The target is the sulfur oxidation protein SoxY from Pseudomonadota.

Target sequence: MKISRPTLDEAINSFTSGASVREGRVKFEISPLVENGNAVPVSVEVESPMTATDHVKRIALFNERNPQADVVVFYLGPRSGRARVSTRIRLAASQTVVALAETSDGAFWSARAKVIVTLAACIEDISQQ

Starting antibody Fv, numbered sequentially along each chain: VH: QVQLQESGPGLVKPSETLSLTCTVSGFSLSGRTWHWVRQAPGKGLEWLGVISSLGKTYYNTPFTSRLTISVDTSKNQFSLKLSSVTAADTAVYYCARLTVDEPVHWGQGTLVTVSS VL: EIVLTQSPDFQSVTPKEKVTITCRASQSVSSDLHWYQQKPDQSPKLLIKHASTLESGIPSRFSGSGSGTDFTLTINSLEAEDAATYYCQQDDELPYTFGQGTKLEIK

Here is the predicted structure of the unmutated complex.
């Protein structure tokens, strides 16, 4: 039995509880063409002063085609200093990845990147080629 | 305005190397992938390969031993070399950005004839 | 490699009639199927992206449908300027592939 995952837009909409998402403020670094989908480096930095009244609350990564739509959520506060996170993600196939930031005023900001993967990640669903 | 322009010799002798450069203006190569496609006279479109702005490549299977795609981000250019050409490599060569989530751009195409 | 097979290879068509061109993929490409128009001595021009989304500036007489393996490009009322060769293209996986093309001529 195949489990239907939400689309990228559905996952984002669920995360934002239907709030609008604006482009901007998010610097999303990910290679547009990768050989190894098992460990793809990513970096997300959000333009923010990181003060008590103006800071980033969450940074999330979403993917289009992995078995699970959400990748990771980072929680931040004004004492985090810099609104920047780095991690490695798995990509089961070539796909769009979205970096999403929630700011303290309740706004959501995004950046997206299409990543082409030549050697798919080692999970059951990655070898559809 | 984004523009892609192919340049290079229009005539190449058999067994030699076909060499083309695509100059991109109005848009940075950075963070994107860049493609070469060709079309033999009277025939369909044939995808050759792709390069990322970071220099990673993937070539279509028939070309893996003969094709080299390279990028020079300081000049906002990417290039194609196809070695050991024959008459079968006579075609119009296009450089392109094929990510449909952003406006798609094709160069005007340049005819390369392989003839003695 | 994903093979895209178009049908028909060639069609001679009367103006104002409906034209249907099909594209069949050898495996699912979900909605990562795009349609291009190419006129003689010109670069390909994107008409339809993601199977059914009309590209900006393309006349509404063009439409696309399908998902998975079976896709259709429709021209609902053919105009003389629609005489061209039409290609489907997938970007679901590398290598990217094109259909063999469908040439439309005006009767």
């Amino acid at each position: 039995m195949k489990i239907s995952r939400p689309t990228l837009d559905e996952a984002i909409n669920s995360f934002t509880s239907g709030a609008s998402v604006r482009e901007g403020r998010v610097k999303f670094e990910i290679s547009p063409l990768v050989e190894n989908g098992n460990a793809v480096p990513v970096s997300v930095e959000v333009e923010s002063p990181m003060t008590a009244t103006d800071h980033v609350k969450r940074i999330a990564l979403f993917n289009e085609r992995n078995p699970q739509a959400d990748v990771v959520v980072f929680y931040l506060g004004p004492r985090s200093g810099r609104a920047r996170v780095s991690t490695r993600i798995r990509l089961a196939a070539s796909q769009t990845v979205v970096a999403l930031a929630e700011t303290s005023d309740g706004a959501f900001w995004s950046a997206r990147a299409k990543v082409i993967v030549t050697l798919a990640a080692c999970i059951e669903d990655i070898s559809q080629q | 305005q984004v523009q892609l322009q192919e340049s290079g010799p229009g005539l190449v002798k058999p067994s030699e190397t076909l060499s083309l450069t695509c100059t991109v203006s109005g848009f940075s190569l950075s963070g994107r992938t860049w493609h070469w496609v060709r079309q033999a006279p009277g025939k369909g479109l044939e995808w050759l390969g792709v390069i990322s702005s970071l220099g990673k490549t993937y070539y279509n299977t028939p070309f893996t031993s003969r094709l080299t795609i390279s990028v020079d981000t300081s000049k906002n250019q990417f290039s194609l070399k196809l070695s050991s050409v024959t008459a079968a490599d006579t075609a119009v060569y296009y450089c392109a950005r094929l990510t449909v989530d952003e406006p798609v751009h094709w160069g005007q195409g340049t005819l390369v004839t392989v003839s003695s | 490699e994903i093979v895209l097979t178009q049908s028909p290879d060639f069609q001679s068509v009367t103006p104002k009639e409906k034209v249907t061109i099909t594209c069949r993929a050898s495996q699912s490409v979900s909605s990562d199927l795009h349609w291009y128009q190419q006129k003689p001595d010109q670069s390909p021009k994107l008409l339809i992206k993601h199977a059914s989304t009309l590209e900006s500036g393309i006349p509404s007489r063009f439409s696309g449908s399908g998902s998975g393996t079976d896709f259709t490009l429709t021209i609902n009322s053919l105009e003389a300027e629609d005489a061209a060769t039409y290609y489907c293209q997938q970007d679901d996986e590398l290598p990217y592939t094109f259909g063999q093309g469908t040439k439309l001529e005006i009767k």

None of these binders was made or tested, so every structure and outcome here is computed rather than measured.

## Step 1: heavy R32V, T33M and K56F

With heavy R32V, T33M and K56F, the design ranks lower than the start, which remains the parent, the best design so far. In that parent, heavy T33 rests against target P32 and I116, heavy K56 lies on target L33, and heavy R32 grazes target P32. Greasier side chains might seem suited to this nonpolar patch, but the variant has no reliable docked position, and no single swap can be blamed.

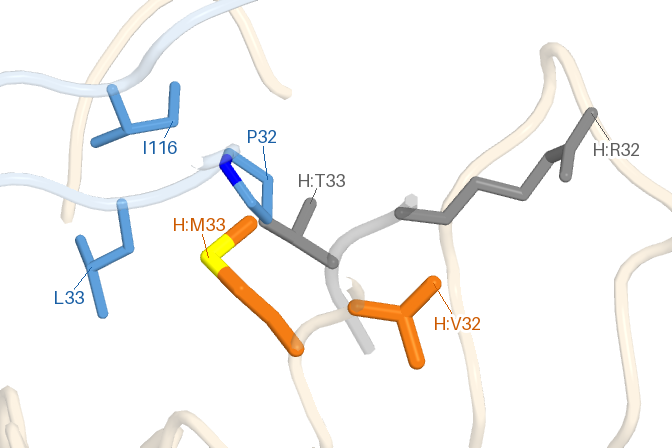
Heavy T33M and R32V near target P32, L33 and I116, with old side chains gray, new ones orange and target residues blue. In every panel, a dashed line is a polar contact in that particular model; the discussion ignores those that don't recur across predictions.

## Step 2: heavy T99D

Heavy T99D, in CDR-H3, is predicted to be beneficial and gives us a new parent. The threonine only brushes target K114, whereas the aspartate settles against it. A negative charge beside a lysine plausibly helps, although the two form no salt bridge. Elsewhere, heavy S52 gains contact with target P32, while light D91 loses its salt bridge to target K114.

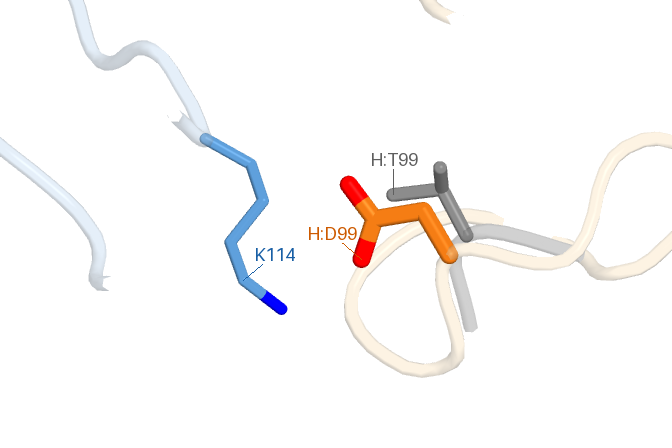
Heavy T99D beside target K114.

## Step 3: heavy D101F

The heavy D101F variant is expected to be a much weaker binder. This CDR-H3 aspartate only skims target T96, yet with phenylalanine the antibody cannot be placed with confidence. So slight a contact does not explain the drop, though losing a negative charge or disturbing the loop might.

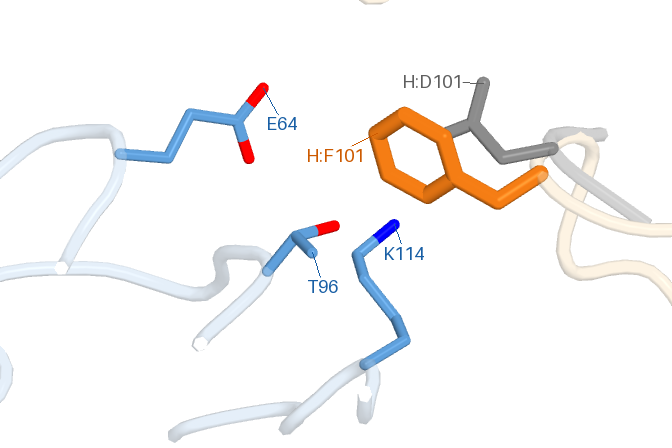
Heavy D101F, overlaid on the parent's pose, with target E64, T96 and K114.

## Step 4: heavy T33A and D99S

Pairing heavy T33A with D99S yields a design that ranks far lower. In the parent, heavy T33 in CDR-H1 meets target P32 and I116, and heavy D99 meets target K114. The variant finds no convincing fit. Less packing surface from alanine, the loss of charge with serine, or both could be responsible.

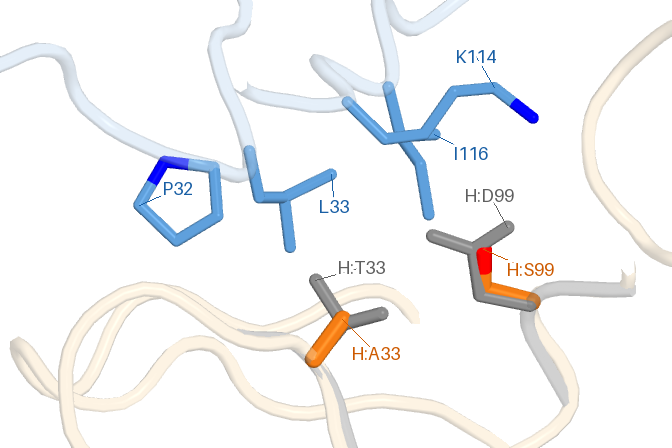
Heavy T33A and D99S, overlaid on the parent's pose, with target P32, L33, K114 and I116.

## Step 5: heavy K56Y

In CDR-H2, heavy K56Y is predicted to be strongly deleterious. The lysine lies against target L33, a reminder that its long carbon stem can serve as a nonpolar surface. The tyrosine variant has no dependable binding geometry. A rigid ring may be harder to accommodate here than a flexible chain.

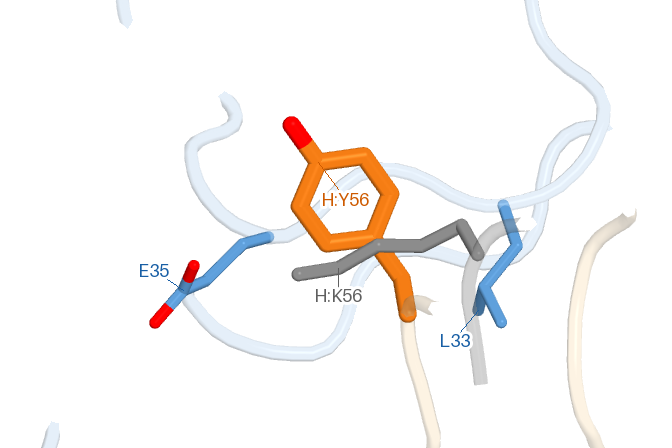
Heavy K56Y near target L33 and E35.

## Step 6: heavy V50I and D99K, light D32A

A design carrying heavy V50I, heavy D99K and light D32A ranks far below the parent. Before the swaps, heavy V50 just reaches target L33, heavy D99 sits against target K114, and light D32 in CDR-L1 forms a salt bridge with target R65. Afterward, no clear complex emerges. Removing two acids and adding a lysine probably suits this positive surface poorly, though the bulkier isoleucine could also contribute.

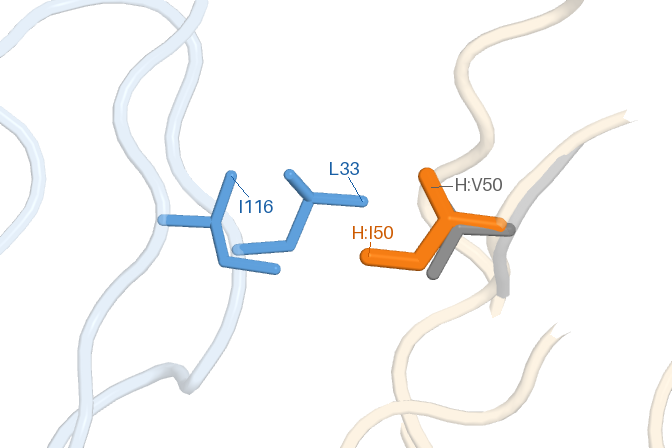
Heavy V50I, overlaid on the parent's pose, with target L33 and I116.

## Step 7: heavy K56Y, light D32E and L94T

Heavy K56Y together with light D32E and L94T is expected to make a weaker binder. Heavy Y56 keeps the contact with target L33. Light E32 bridges to target K114 instead of R65 and comes close to the like-charged target E64. In CDR-L3, light L94 packs against target I116, but the smaller, more polar threonine only grazes target I116, V117 and T118.

Meanwhile, heavy V50 gains packing on target L33, light D91 regains its bridge to target K114, and heavy L54 leaves target S31. The cause of the decline is unresolved, but it is milder than with heavy K56Y alone, suggesting that the tyrosine's cost depends on context or is partly offset.

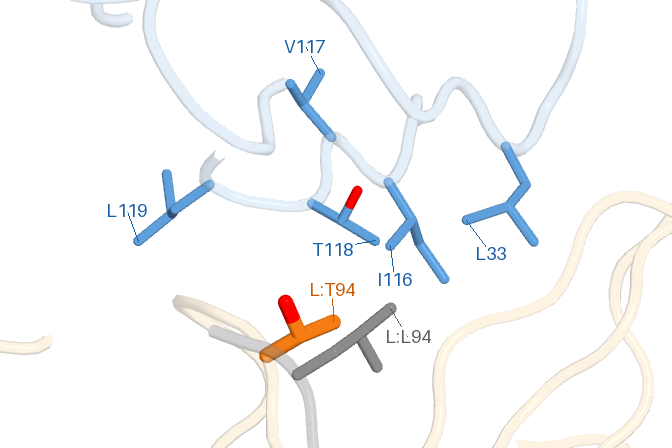
Light L94T among target L33, I116, V117, T118 and L119.

## Step 8: heavy G31V and S52I

The combination of heavy G31V and S52I is predicted to be highly deleterious. Heavy G31 is at the edge of target P32, while heavy S52 in CDR-H2 nestles against both target P32 and L33. The variant's placement is uncertain. Both swaps put branched side chains where small residues were, so crowding is a reasonable guess.

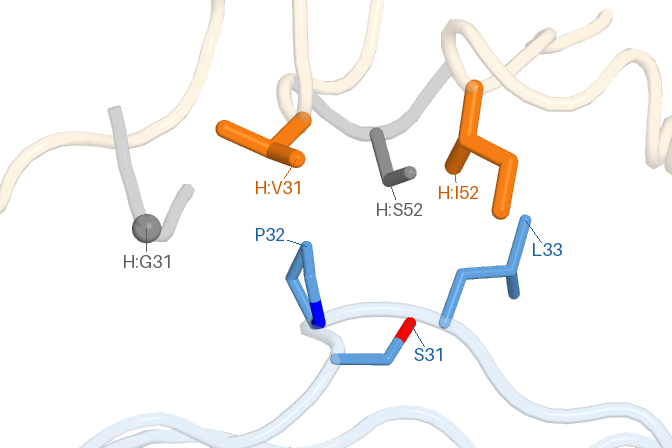
Heavy S52I and G31V near target S31, P32 and L33.

## Step 9: heavy S52Q, light D91S

After heavy S52Q and light D91S, the design ranks much lower. Glutamine is considerably longer than the serine that fits against target P32 and L33. Light D91 makes only glancing contact with target K114 in this parent, but its charge may still attract the lysine. With no trustworthy structure for the variant, either explanation remains open.

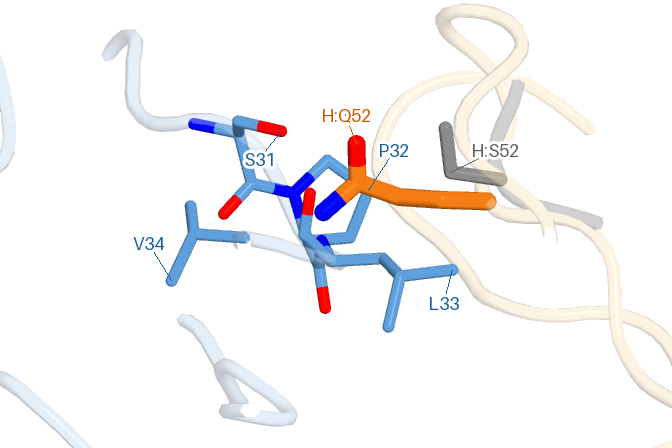
Heavy S52Q, overlaid on the parent's pose, with target S31, P32, L33 and V34.

## Step 10: heavy S52L and S53W

Swapping in heavy S52L and S53W is expected to give a far weaker binder. Heavy S52 touches target P32 and L33, and heavy S53 brushes target P32. With leucine and tryptophan, the antibody has no settled position. This part of CDR-H2 may lie too close to the target for so much bulk.

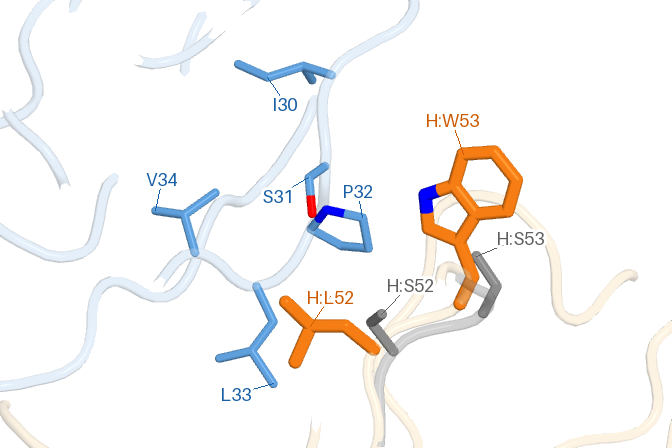
Heavy S52L and S53W, overlaid on the parent's pose, with target I30, S31, P32, L33 and V34.

## Step 11: heavy L54E and V104P, light L94V

With heavy L54E, heavy V104P and light L94V, the design ranks higher, and all three swaps carry forward. Where heavy L54 simply leans on target S31, glutamate makes a hydrogen bond, a natural match for a polar residue. Light V94 keeps the packing on target I116 and adds target T118. Heavy position 104 has no steady target contact before or after, so any effect is probably indirect.

Light D91 now holds target K114 through both a salt bridge and a backbone hydrogen bond. On the other side of the ledger, heavy D99 loosens from target K114, and light D32 approaches the negative target E64. The gain belongs to the three swaps as a set.

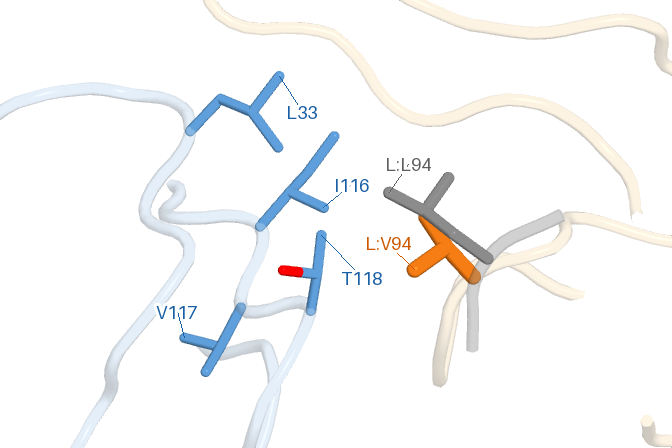
Light L94V near target L33, I116, V117 and T118.

## Step 12: heavy R32G

Heavy R32G is predicted to be neutral, and the parent stays as it is. Arginine and glycine both make only marginal contact with target P32. Since the whole side chain can go with little effect, it probably contributes little to the interface, despite belonging to CDR-H1.

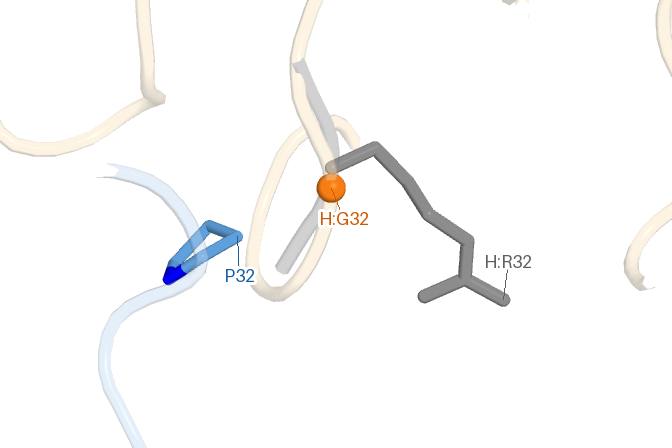
Heavy R32G beside target P32.

## Step 13: heavy T33N and D99G, light V29A

The variant with heavy T33N, heavy D99G and light V29A ranks about level with the parent and is not kept. Heavy N33 loses target I116 but stays against target P32 and hydrogen bonds to its backbone. The other swaps remove faint contacts, heavy D99 with target K114 and light V29 with target R65. Heavy V50 also takes over from heavy S52 against target L33.

The new hydrogen bond may offset these losses. In this setting, at least, the acid at heavy 99 appears dispensable.

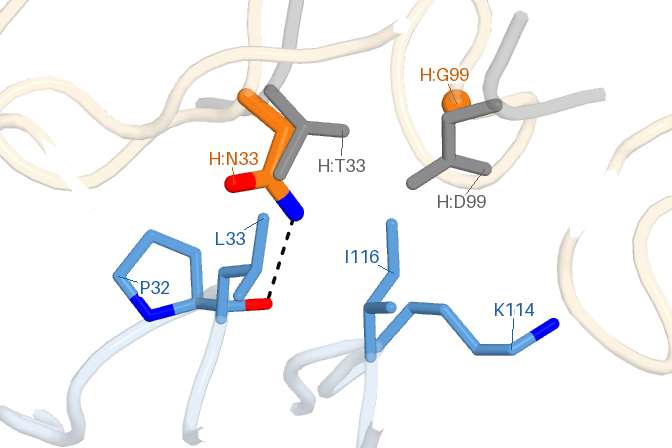
Heavy T33N and D99G near target P32, L33, K114 and I116.

## Step 14: heavy T33F

On its own, heavy T33F is predicted to be severely deleterious. Threonine fits against target P32 and I116, while phenylalanine leaves the complex without a credible arrangement. Given that the compact asparagine is tolerated in step 13, the ring is probably too large for the space.

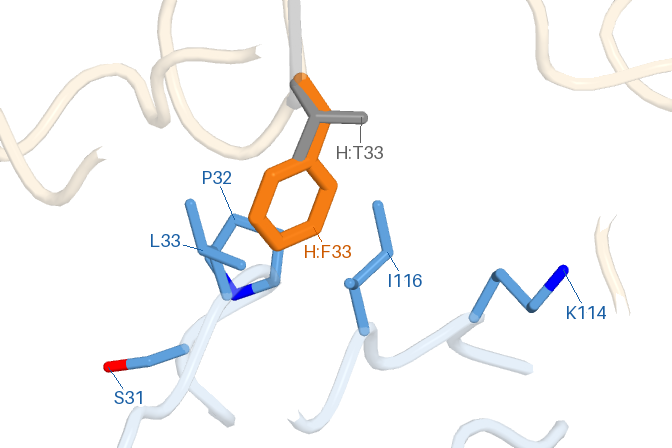
Heavy T33F, overlaid on the parent's pose, with target S31, P32, L33, K114 and I116.

## Step 15: heavy G31A, light D32E

The design with heavy G31A and light D32E is expected to be a stronger binder and becomes the parent. Heavy A31 grazes target P32 just as glycine does. Light E32 loses the salt bridge to target R65 and remains near the like-charged target E64, so the local contacts do not explain the gain.

The benefit may arise elsewhere: heavy D99 now forms a salt bridge with target R112 and rests on target K114 again. That could outweigh two further losses, the backbone hydrogen bond between light D91 and target K114 and the packing of light V94 on target I116.

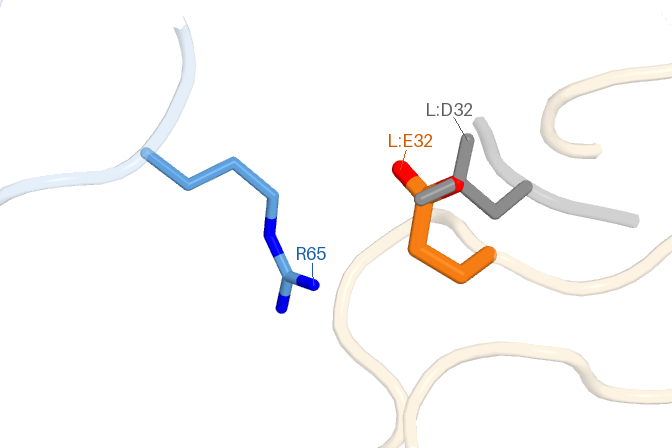
Light D32E beside target R65.

## Step 16: heavy T33F and S52I, light E32Y

Combining heavy T33F, heavy S52I and light E32Y produces a design that ranks far lower. Tyrosine removes a negative charge near target E64, but the heavy swaps enlarge two residues that fit against target P32, L33 and I116. No reliable docking results. Heavy T33F is costly alone in step 14 and could account for the drop, so we learn little about the tyrosine.

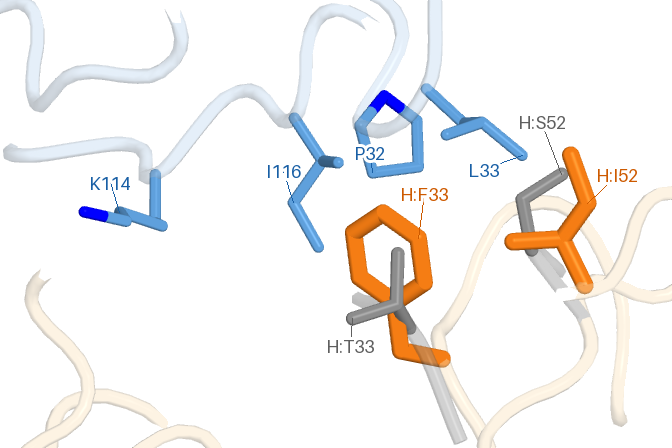
Heavy T33F and S52I near target P32, L33, K114 and I116.

## Step 17: heavy D99E

Heavy D99E is predicted to be deleterious, so the aspartate stays. Glutamate keeps the contact with target K114 but loses the salt bridge to target R112. The charge is unchanged, which suggests that one extra carbon moves the carboxylate out of position.

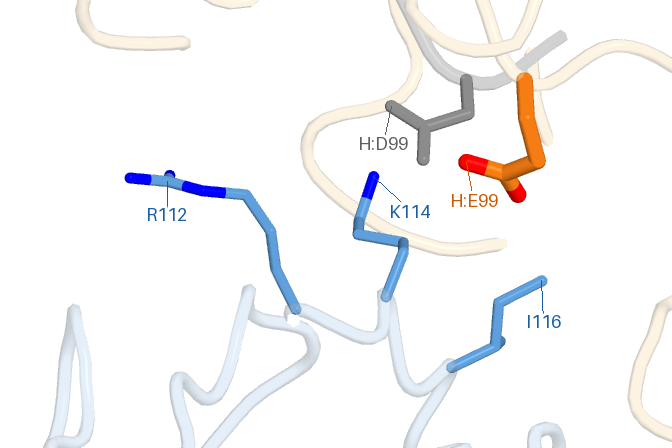
Heavy D99E near target R112, K114 and I116.

## What SoxY wants from a binder

The best design comes from step 15. It carries heavy G31A, L54E, T99D and V104P with light D32E and L94V. It ranks far higher than the start, and its interface is predicted with moderate confidence.

Final sequence: VH: QVQLQESGPGLVKPSETLSLTCTVSGFSLSARTWHWVRQAPGKGLEWLGVISSEGKTYYNTPFTSRLTISVDTSKNQFSLKLSSVTAADTAVYYCARLDVDEPPHWGQGTLVTVSS VL: EIVLTQSPDFQSVTPKEKVTITCRASQSVSSELHWYQQKPDQSPKLLIKHASTLESGIPSRFSGSGSGTDFTLTINSLEAEDAATYYCQQDDEVPYTFGQGTKLEIK

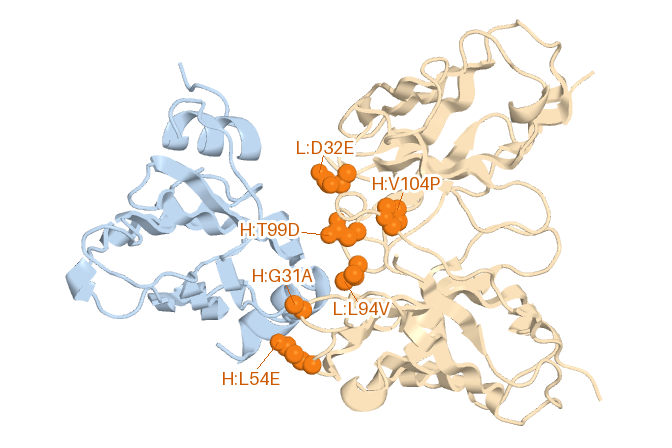
The final complex, with the target pale blue, the binder pale orange and side chains that differ from the start as orange spheres.

Around target P32 and L33, the predictions favor compact side chains: threonine at heavy 33, which also reaches target I116, and serine at heavy 52. Asparagine at heavy 33 is tolerated in one combination. Against target L33, heavy 56 does better as a flexible lysine than as a tyrosine. Heavy E54 offers target S31 a hydrogen bond, and light V94 joins heavy Y58 on target T118, although none of these three is varied alone.

Opposite the target's basic residues, the predictions favor aspartates. Heavy D99 pairs with target R112, light D91 with target K114, and light D92 with target R65. The evidence is clearest at heavy 99, where aspartate outranks both threonine and glutamate in single swaps.

The changes most clearly disfavored are aromatic rings at heavy 33, 56 and 101. Larger residues at heavy 52 and a positive charge at heavy 99 also look worth avoiding, though both appear only alongside other swaps.